# Side-chain replacements in a minibinder against a methylated-DNA–protein-cysteine S-methyltransferase

Target, the methyltransferase from Candidatus Bandiella numerosa: MNSFYKLISSSTSYFDNQNNVLKAYYIDTYLGLMVAVADEKVLYILEFFDKKCLEYEIKKLCVKIKSGITVGKTVPIISIEKELELYFKGRLRVFKTSVYFLGTSFQKIVWNNLKDIPYGETRSYLDQAKVMNKTSACRAVANANGANQLAIVIPCHRVIRRDGNLGGYSAGIQRKQWLIEHENSQRISSN

Starting minibinder, 63 residues: SKEEELLEFFDFFSMLLEDPEYLLKNLGKKKEIEKKFSKNEEFKKNKKEIDKLFEEAEKKQKQ

Structure prediction before any mutation:
């Protein structure tokens, strides 16, 4: 708990007390503590608290938005909190919380493509690159998947190697496996 | 600009922390990194941690 408040206070130092439109709050989930960062309109970050680079992702967001960050909940944070609860209970398959991608043009193309992978399905990295007409850039696509700052909502966990190997996941391979199995078991048992 | 310097460092440091291959790739580039970020205030603040990351990575390579 103290570490969350310290994270937020240390991340706002560049724009403190000026147009603090960004809010952050924690969300306790079955897979661990998560952090959501949003303004009043869109979610920018949804990430596990133990991700080593989280502090620098938040600082980068503050610089790009030209805003400090404070502890609190905005409409998108409340929305994703409710949707994650339903997702983990197996009662939600499509997230409707408004998100905004901060990244390069290439990253945005990759992340938008990820949204097209249906709940309970997986694709290979090669399949993902083919759909994007980027077959020769399969590694760059994989790197962009790893740069996703909106865990679960943007389903980079649904991309695996062609041989079935999970590959990598920035929040840990055990979480990736759980998410894939969770969605598959709920899809099969769906009513 | 100051914003560009901050963003460049945050991108670099995020990759060092999250991507083991990126960390290993940059082990041989310490002089280039020092030159690139020599005037960057965030690099200066985090230099001790960065040096520790490289040192730990070098030990793992020798195992």
């Amino acid at each position: 708990m103290n570490s969350f408040y310290k994270l937020i206070s240390s991340s706002t130092s560049y724009f403190d007390n000026q147009n603090n439109v960004l809010k952050a709050y924690y969300i306790d989930t079955y897979l661990g503590l998560m952090v959501a960062v949003a303004d009043e309109k869109v979610l920018y970050i949804l990430e596990f608290f133990d991700k080593k680079c989280l502090e620098y992702e938040i600082k980068k967001l503050c610089v790009k938005i030209k805003s400090g960050i404070t502890v609190g909940k905005t409409v998108p944070i409340i929305s994703i909190e409710k949707e994650l609860e339903l997702y983990f209970k197996g009662r939600l398959r499509v997230f409707k919380t408004s998100v905004y991608f901060l990244g390069t043009s290439f990253q945005k193309i990759v992340w938008n493509n990820l949204k097209d992978i249906p709940y309970g399905e997986t694709r290979s990295y090669l399949d993902q690159a083919k759909v994007m007409n980027k077959t020769s850039a399969c590694r760059a696509v994989a790197n962009a998947n790893g740069a996703n700052q909106l865990a679960i909502v943007i389903p980079c966990h649904r991309v695996i190697r062609r041989d079935g190997n999970l590959g990598g996941y920035s929040a840990g391979i055990q979480r990736k496996q759980w998410l894939i199995e969770h969605e598959n078991s709920q899809r099969i048992s769906s009513n | 600009s100051k914003e560009e310097e901050l963003l460049e460092f945050f991108d670099f440091f995020s990759m060092l922390l999250e991507d083991p291959e990126y960390l290993l790739k940059n082990l041989g580039k310490k002089k280039e990194i020092e030159k690139k970020f020599s005037k960057n205030e965030e690099f200066k603040k985090n230099k001790k941690e960065i040096d520790k990351l490289f040192e730990e990575a070098e030990k793992k390579q020798k195992q």

The site centred on a helical stretch of the target bearing Cys53, Glu55, Tyr56, Glu57, Lys59, Lys60, Val63 and Lys64. Loops supplied Tyr14, Phe15, Lys51, Lys52 and Lys66, and Arg139 lay in another helical segment. The surface thus mixed aromatic and aliphatic groups with many positive charges. The starting binder met it mainly through helix 1, with further contacts from helices 2 and 4.

All structures and binding outcomes here were computed, and none was measured. Each variant was compared with the template, the best design at that point.

## Leu17Met

In terms of predicted binding, Leu17Met made the binder inferior to the template. Leu17, in helix 1, lay against the target's Lys52, Cys53 and Tyr56, and methionine reached the same residues. The contacts therefore did not explain the loss, although branched leucine may have filled this patch more snugly. Leucine was retained.

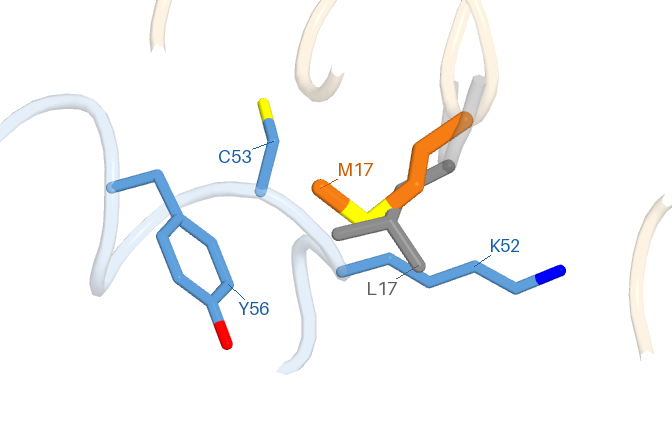
Leu17Met beside the target's Lys52, Cys53 and Tyr56, with the old side chain gray, the new one orange and target residues blue. These views use one predicted model apiece and draw its polar contacts as dashes; the text counts only contacts that most of the models share.

## Leu7Lys

The Leu7Lys variant was predicted to be a far weaker binder than the template. Leu7 of helix 1 had rested on the target's Lys60, Val63 and Lys64, whereas the variant could not be placed reliably on the target. Lysine stems offer a leucine nonpolar surface, but their charged tips would probably repel another lysine. Leu7 stayed.

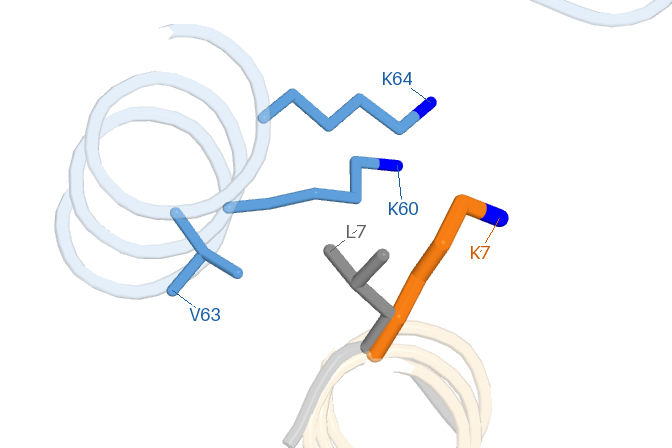
Leu7Lys, with the variant overlaid on the earlier design's pose, near the target's Lys60, Val63 and Lys64.

## Glu42Pro

Modelled affinity after Glu42Pro stood below that of the template. Glu42, in helix 4, both leaned on the target's Tyr14 and formed a hydrogen bond with it, while proline only grazed that residue. The lost bond was a likely cause, and proline may also have strained the helix. The replacement was dropped.

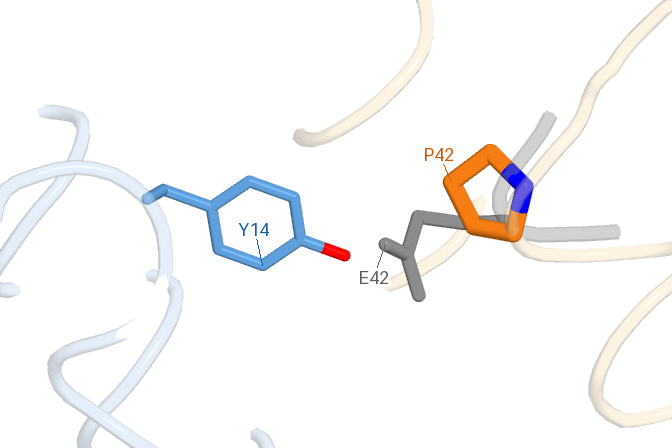
Glu42Pro next to the target's Tyr14.

## Glu18Phe

It appeared from the prediction that Glu18Phe left affinity lower. Glu18 of helix 1 had touched the target's Lys51 and Cys53 and made hydrogen bonds to the backbone of Lys52 and Cys53. Phenylalanine, whose ring cannot form such bonds, lay against the target's Gly146 instead. That contact was apparently a poor substitute, and glutamate was kept.

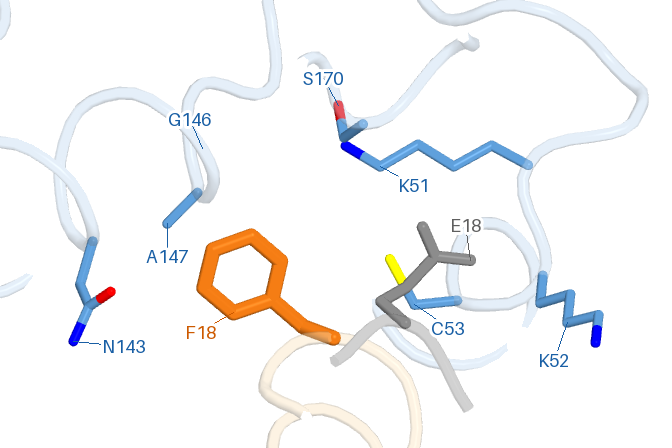
Glu18Phe among the target's Lys51, Lys52, Cys53, Asn143, Gly146, Ala147 and Ser170.

## Phe13Met

With Phe13Met, the binder was predicted to hold the target more firmly. Both side chains at this helix 1 position packed against the target's Tyr56, so the gain came without a new partner. Flexible methionine may have settled against the tyrosine more easily than a rigid ring did. This variant became the template.

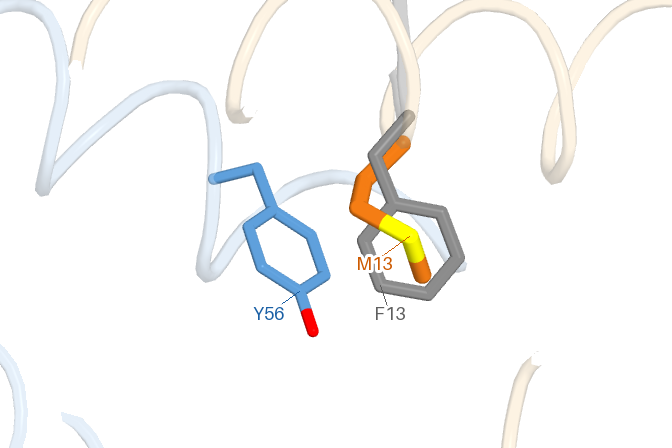
Phe13Met against the target's Tyr56.

## Leu6Arg

Judged against the template, Leu6Arg conferred greatly diminished binding in the prediction. Leu6, in helix 1, spanned the target's Tyr14 and Val63, but arginine kept only Tyr14. The replacement probably spoiled a hydrophobic contact while bringing positive charge toward a lysine-rich surface. It was not adopted.

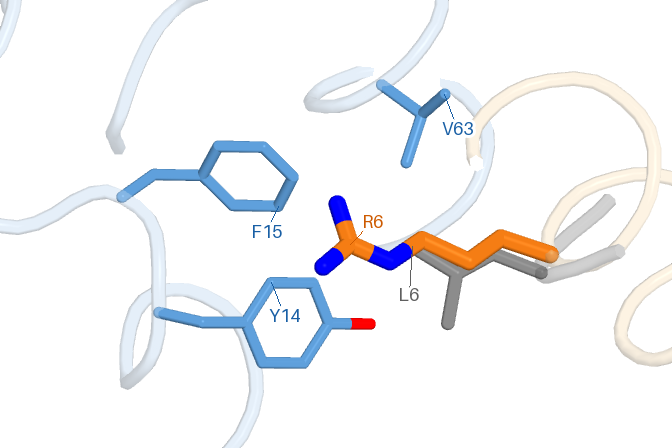
Leu6Arg near the target's Tyr14, Phe15 and Val63.

## Phe9Leu

Phe9Leu presumably made the binder inferior to the template, going by computed binding. Phe9 of helix 1 only brushed the target's Tyr56, and leucine had no lasting contact. Elsewhere, binder Glu42 gained a salt bridge to target Lys59, while binder Glu18 lost its contact with Lys51 and its bond to the Cys53 backbone. These distant shifts suggested that the ring helped position the binder, and it was retained.

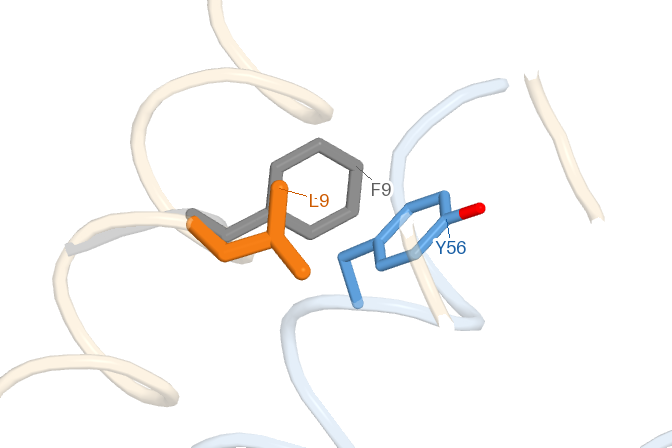
Phe9Leu near the target's Tyr56.

## Glu42Lys

The Glu42Lys variant was modelled as a weaker binder than the template. Lysine still lay against the target's Tyr14 but made no hydrogen bond to it. Binder Phe10 gained contact with target Val63, while binder Glu18 again lost Lys51 and the Cys53 backbone bond. Since proline had also forfeited the Tyr14 bond, that bond seemed to matter, and Glu42 stayed.

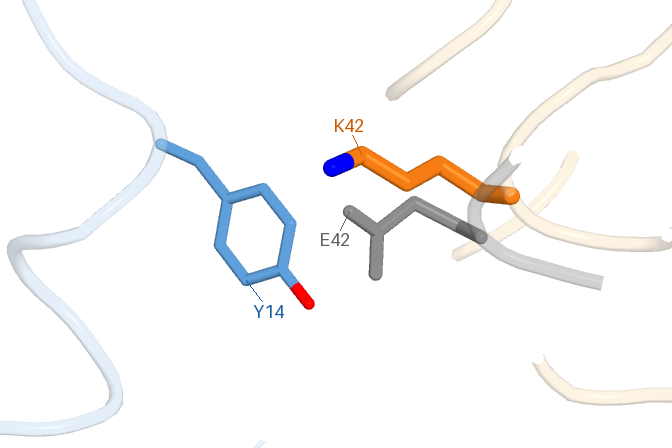
Glu42Lys beside the target's Tyr14.

## Met13Leu

Predicted affinity after Met13Leu fell below that of the template. Leucine, like methionine and phenylalanine, rested on the target's Tyr56, so the contacts did not distinguish them. Methionine's advantage over both hinted that a slender, unbranched chain fitted best, and it remained in place.

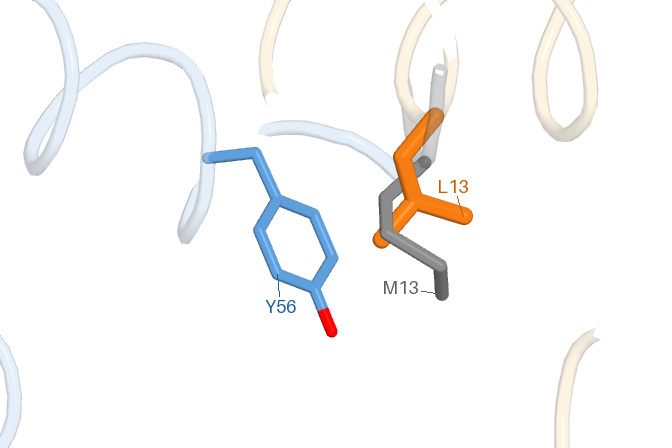
Met13Leu against the target's Tyr56.

## Glu21Ile

Glu21Ile seemed to leave computed affinity about where it was. Glu21, in helix 2, had formed a salt bridge with the target's Arg139 in the starting design, but in this comparison neither it nor isoleucine held a persistent contact. The bridge was probably dispensable. The template was unchanged.

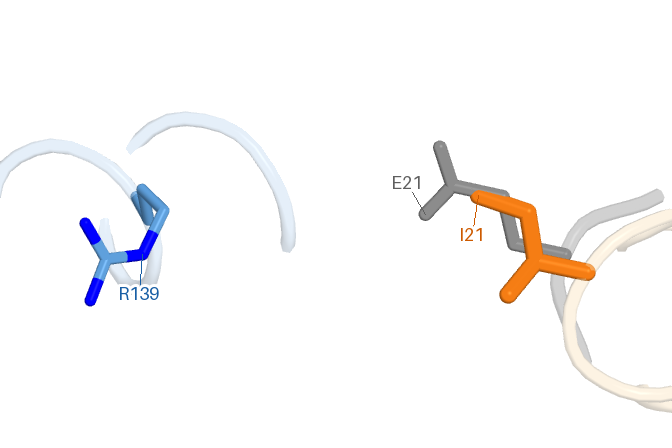
Glu21Ile near the target's Arg139.

## Ser14Ile

With Ser14Ile, the binder gripped the target more firmly in the model. Ser14 of helix 1 had touched only the target's Cys53, whereas isoleucine reached Cys53, Tyr56 and Glu57. The larger nonpolar side chain probably filled space that serine had left open, outweighing the loss of binder Glu18's bond to the Cys53 backbone. The variant became the new template.

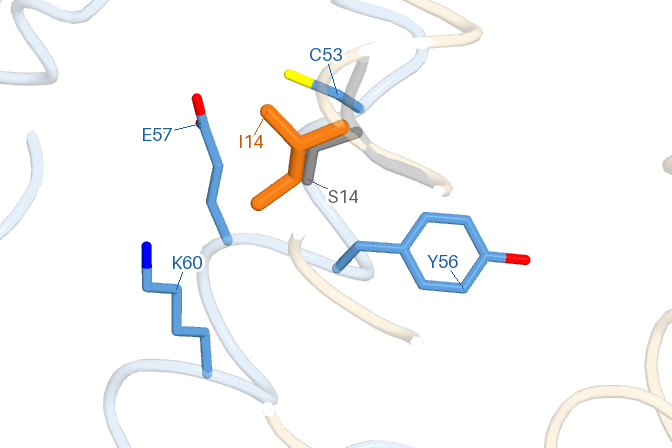
Ser14Ile among the target's Cys53, Tyr56, Glu57 and Lys60.

## Lys39Glu

Relative to the template, Lys39Glu conferred essentially no change in predicted binding. Neither side chain at this binder loop position engaged the target consistently, which probably explained why reversing the charge mattered so little. Lysine was kept.

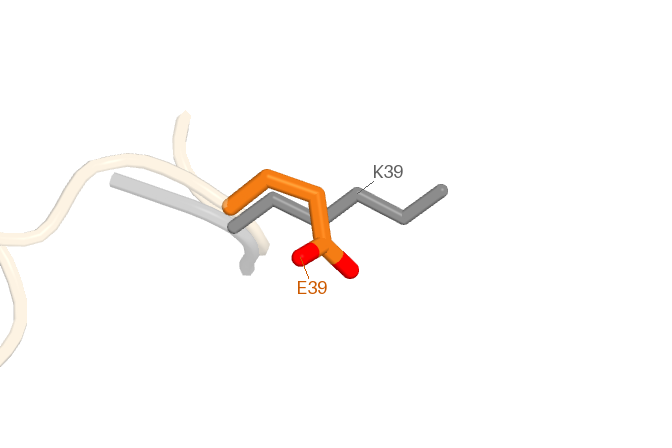
Lys39Glu, with no target residue close enough to be drawn.

## Glu18Lys

In terms of expected binding, Glu18Lys put the binder roughly on par with the template. Glutamate had touched the target's Lys51 and Cys53. Lysine kept Cys53, formed a salt bridge with Glu57 and bonded to the backbone of Gly146, Ala147 and Asn148, while binder Ile14 lost Cys53.

The new polar bonds may merely have offset the lost packing and the cost of shedding water. Unlike phenylalanine on an earlier template, lysine was tolerated, but it was not carried forward.

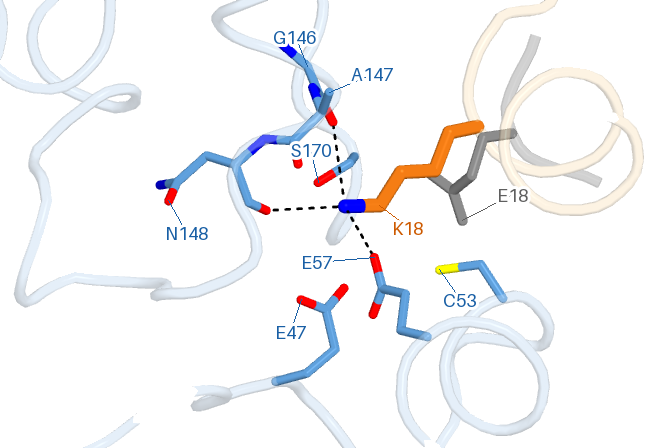
Glu18Lys among target residues including Cys53, Glu57, Gly146, Ala147 and Asn148.

## Gln61Lys

The Gln61Lys variant was scarcely different from the template in predicted binding. The position lay near the end of helix 4, where neither residue made stable contact with the target. Glutamine stayed.

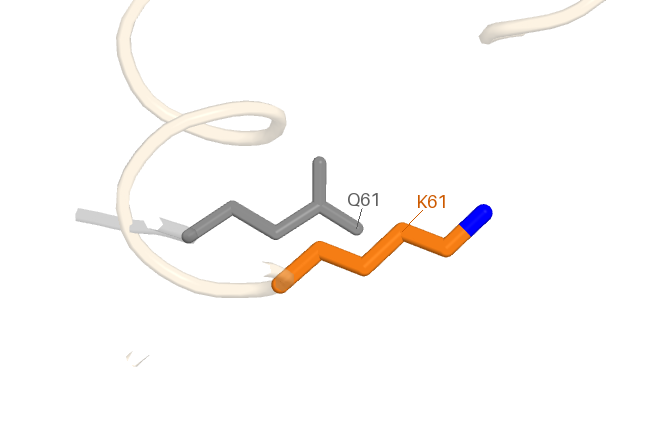
Gln61Lys, with no target residue near enough to be shown.

## Glu49Lys

Computed affinity after Glu49Lys stood above that of the template. Glu49 of helix 4 had made a hydrogen bond to the target's Tyr56. Lysine also bonded to Tyr56 and added a salt bridge to Glu55, plausibly turning repulsion between acids into attraction. Binder Lys2 also gained a bond to the target's Tyr14 backbone, and binder Glu42 a salt bridge to Lys59, so the benefit may not have been purely local. The replacement was adopted.

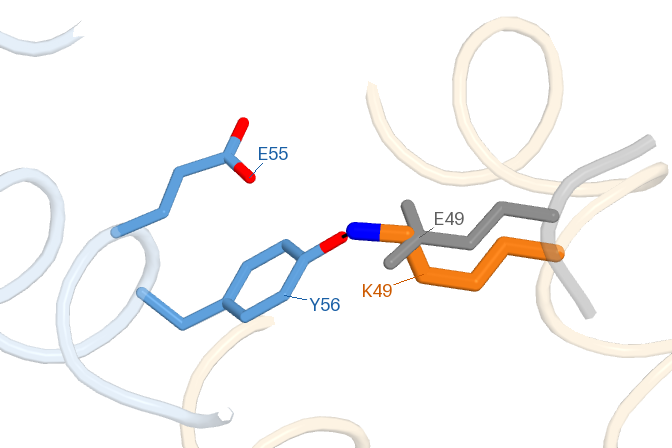
Glu49Lys beside the target's Glu55 and Tyr56.

## The final design

The best design carried Phe13Met/Ser14Ile/Glu49Lys. It was predicted to bind far better than the starting binder, and its interface was modelled with confidence.

Final sequence: SKEEELLEFFDFMIMLLEDPEYLLKNLGKKKEIEKKFSKNEEFKKNKKKIDKLFEEAEKKQKQ

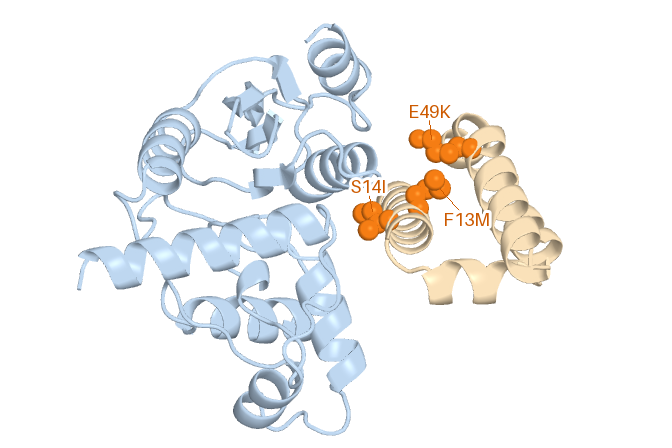
The final complex, with the target pale blue, the binder pale orange and the side chains that differ from the start as orange spheres.

## What the target asked of a binder

The predictions favored a nonpolar face on helix 1. Binder Leu6 and Leu7 covered the region around target Val63, and Phe10, which was never varied, lay against Tyr14, Tyr56, Lys59 and Lys60. Around target Tyr56, shape seemed to count: methionine was preferred at binder position 13, isoleucine at 14, leucine at 17 and phenylalanine at 9.

On helix 4, the predictions favored charges matched to their neighbours: Glu42 by the target's Tyr14 and Lys59, and Lys49 by Glu55 and Tyr56. Binder Glu3 and Asp11 paired with target Lys66 and Lys60, though neither was tested. Position 18 accepted a long polar side chain of either charge, and the replacements at 21, 39 and 61 made little difference.

The changes to avoid, by these predictions, were proline or lysine at binder position 42, phenylalanine at 18 and, above all, a positive charge in place of Leu6 or Leu7.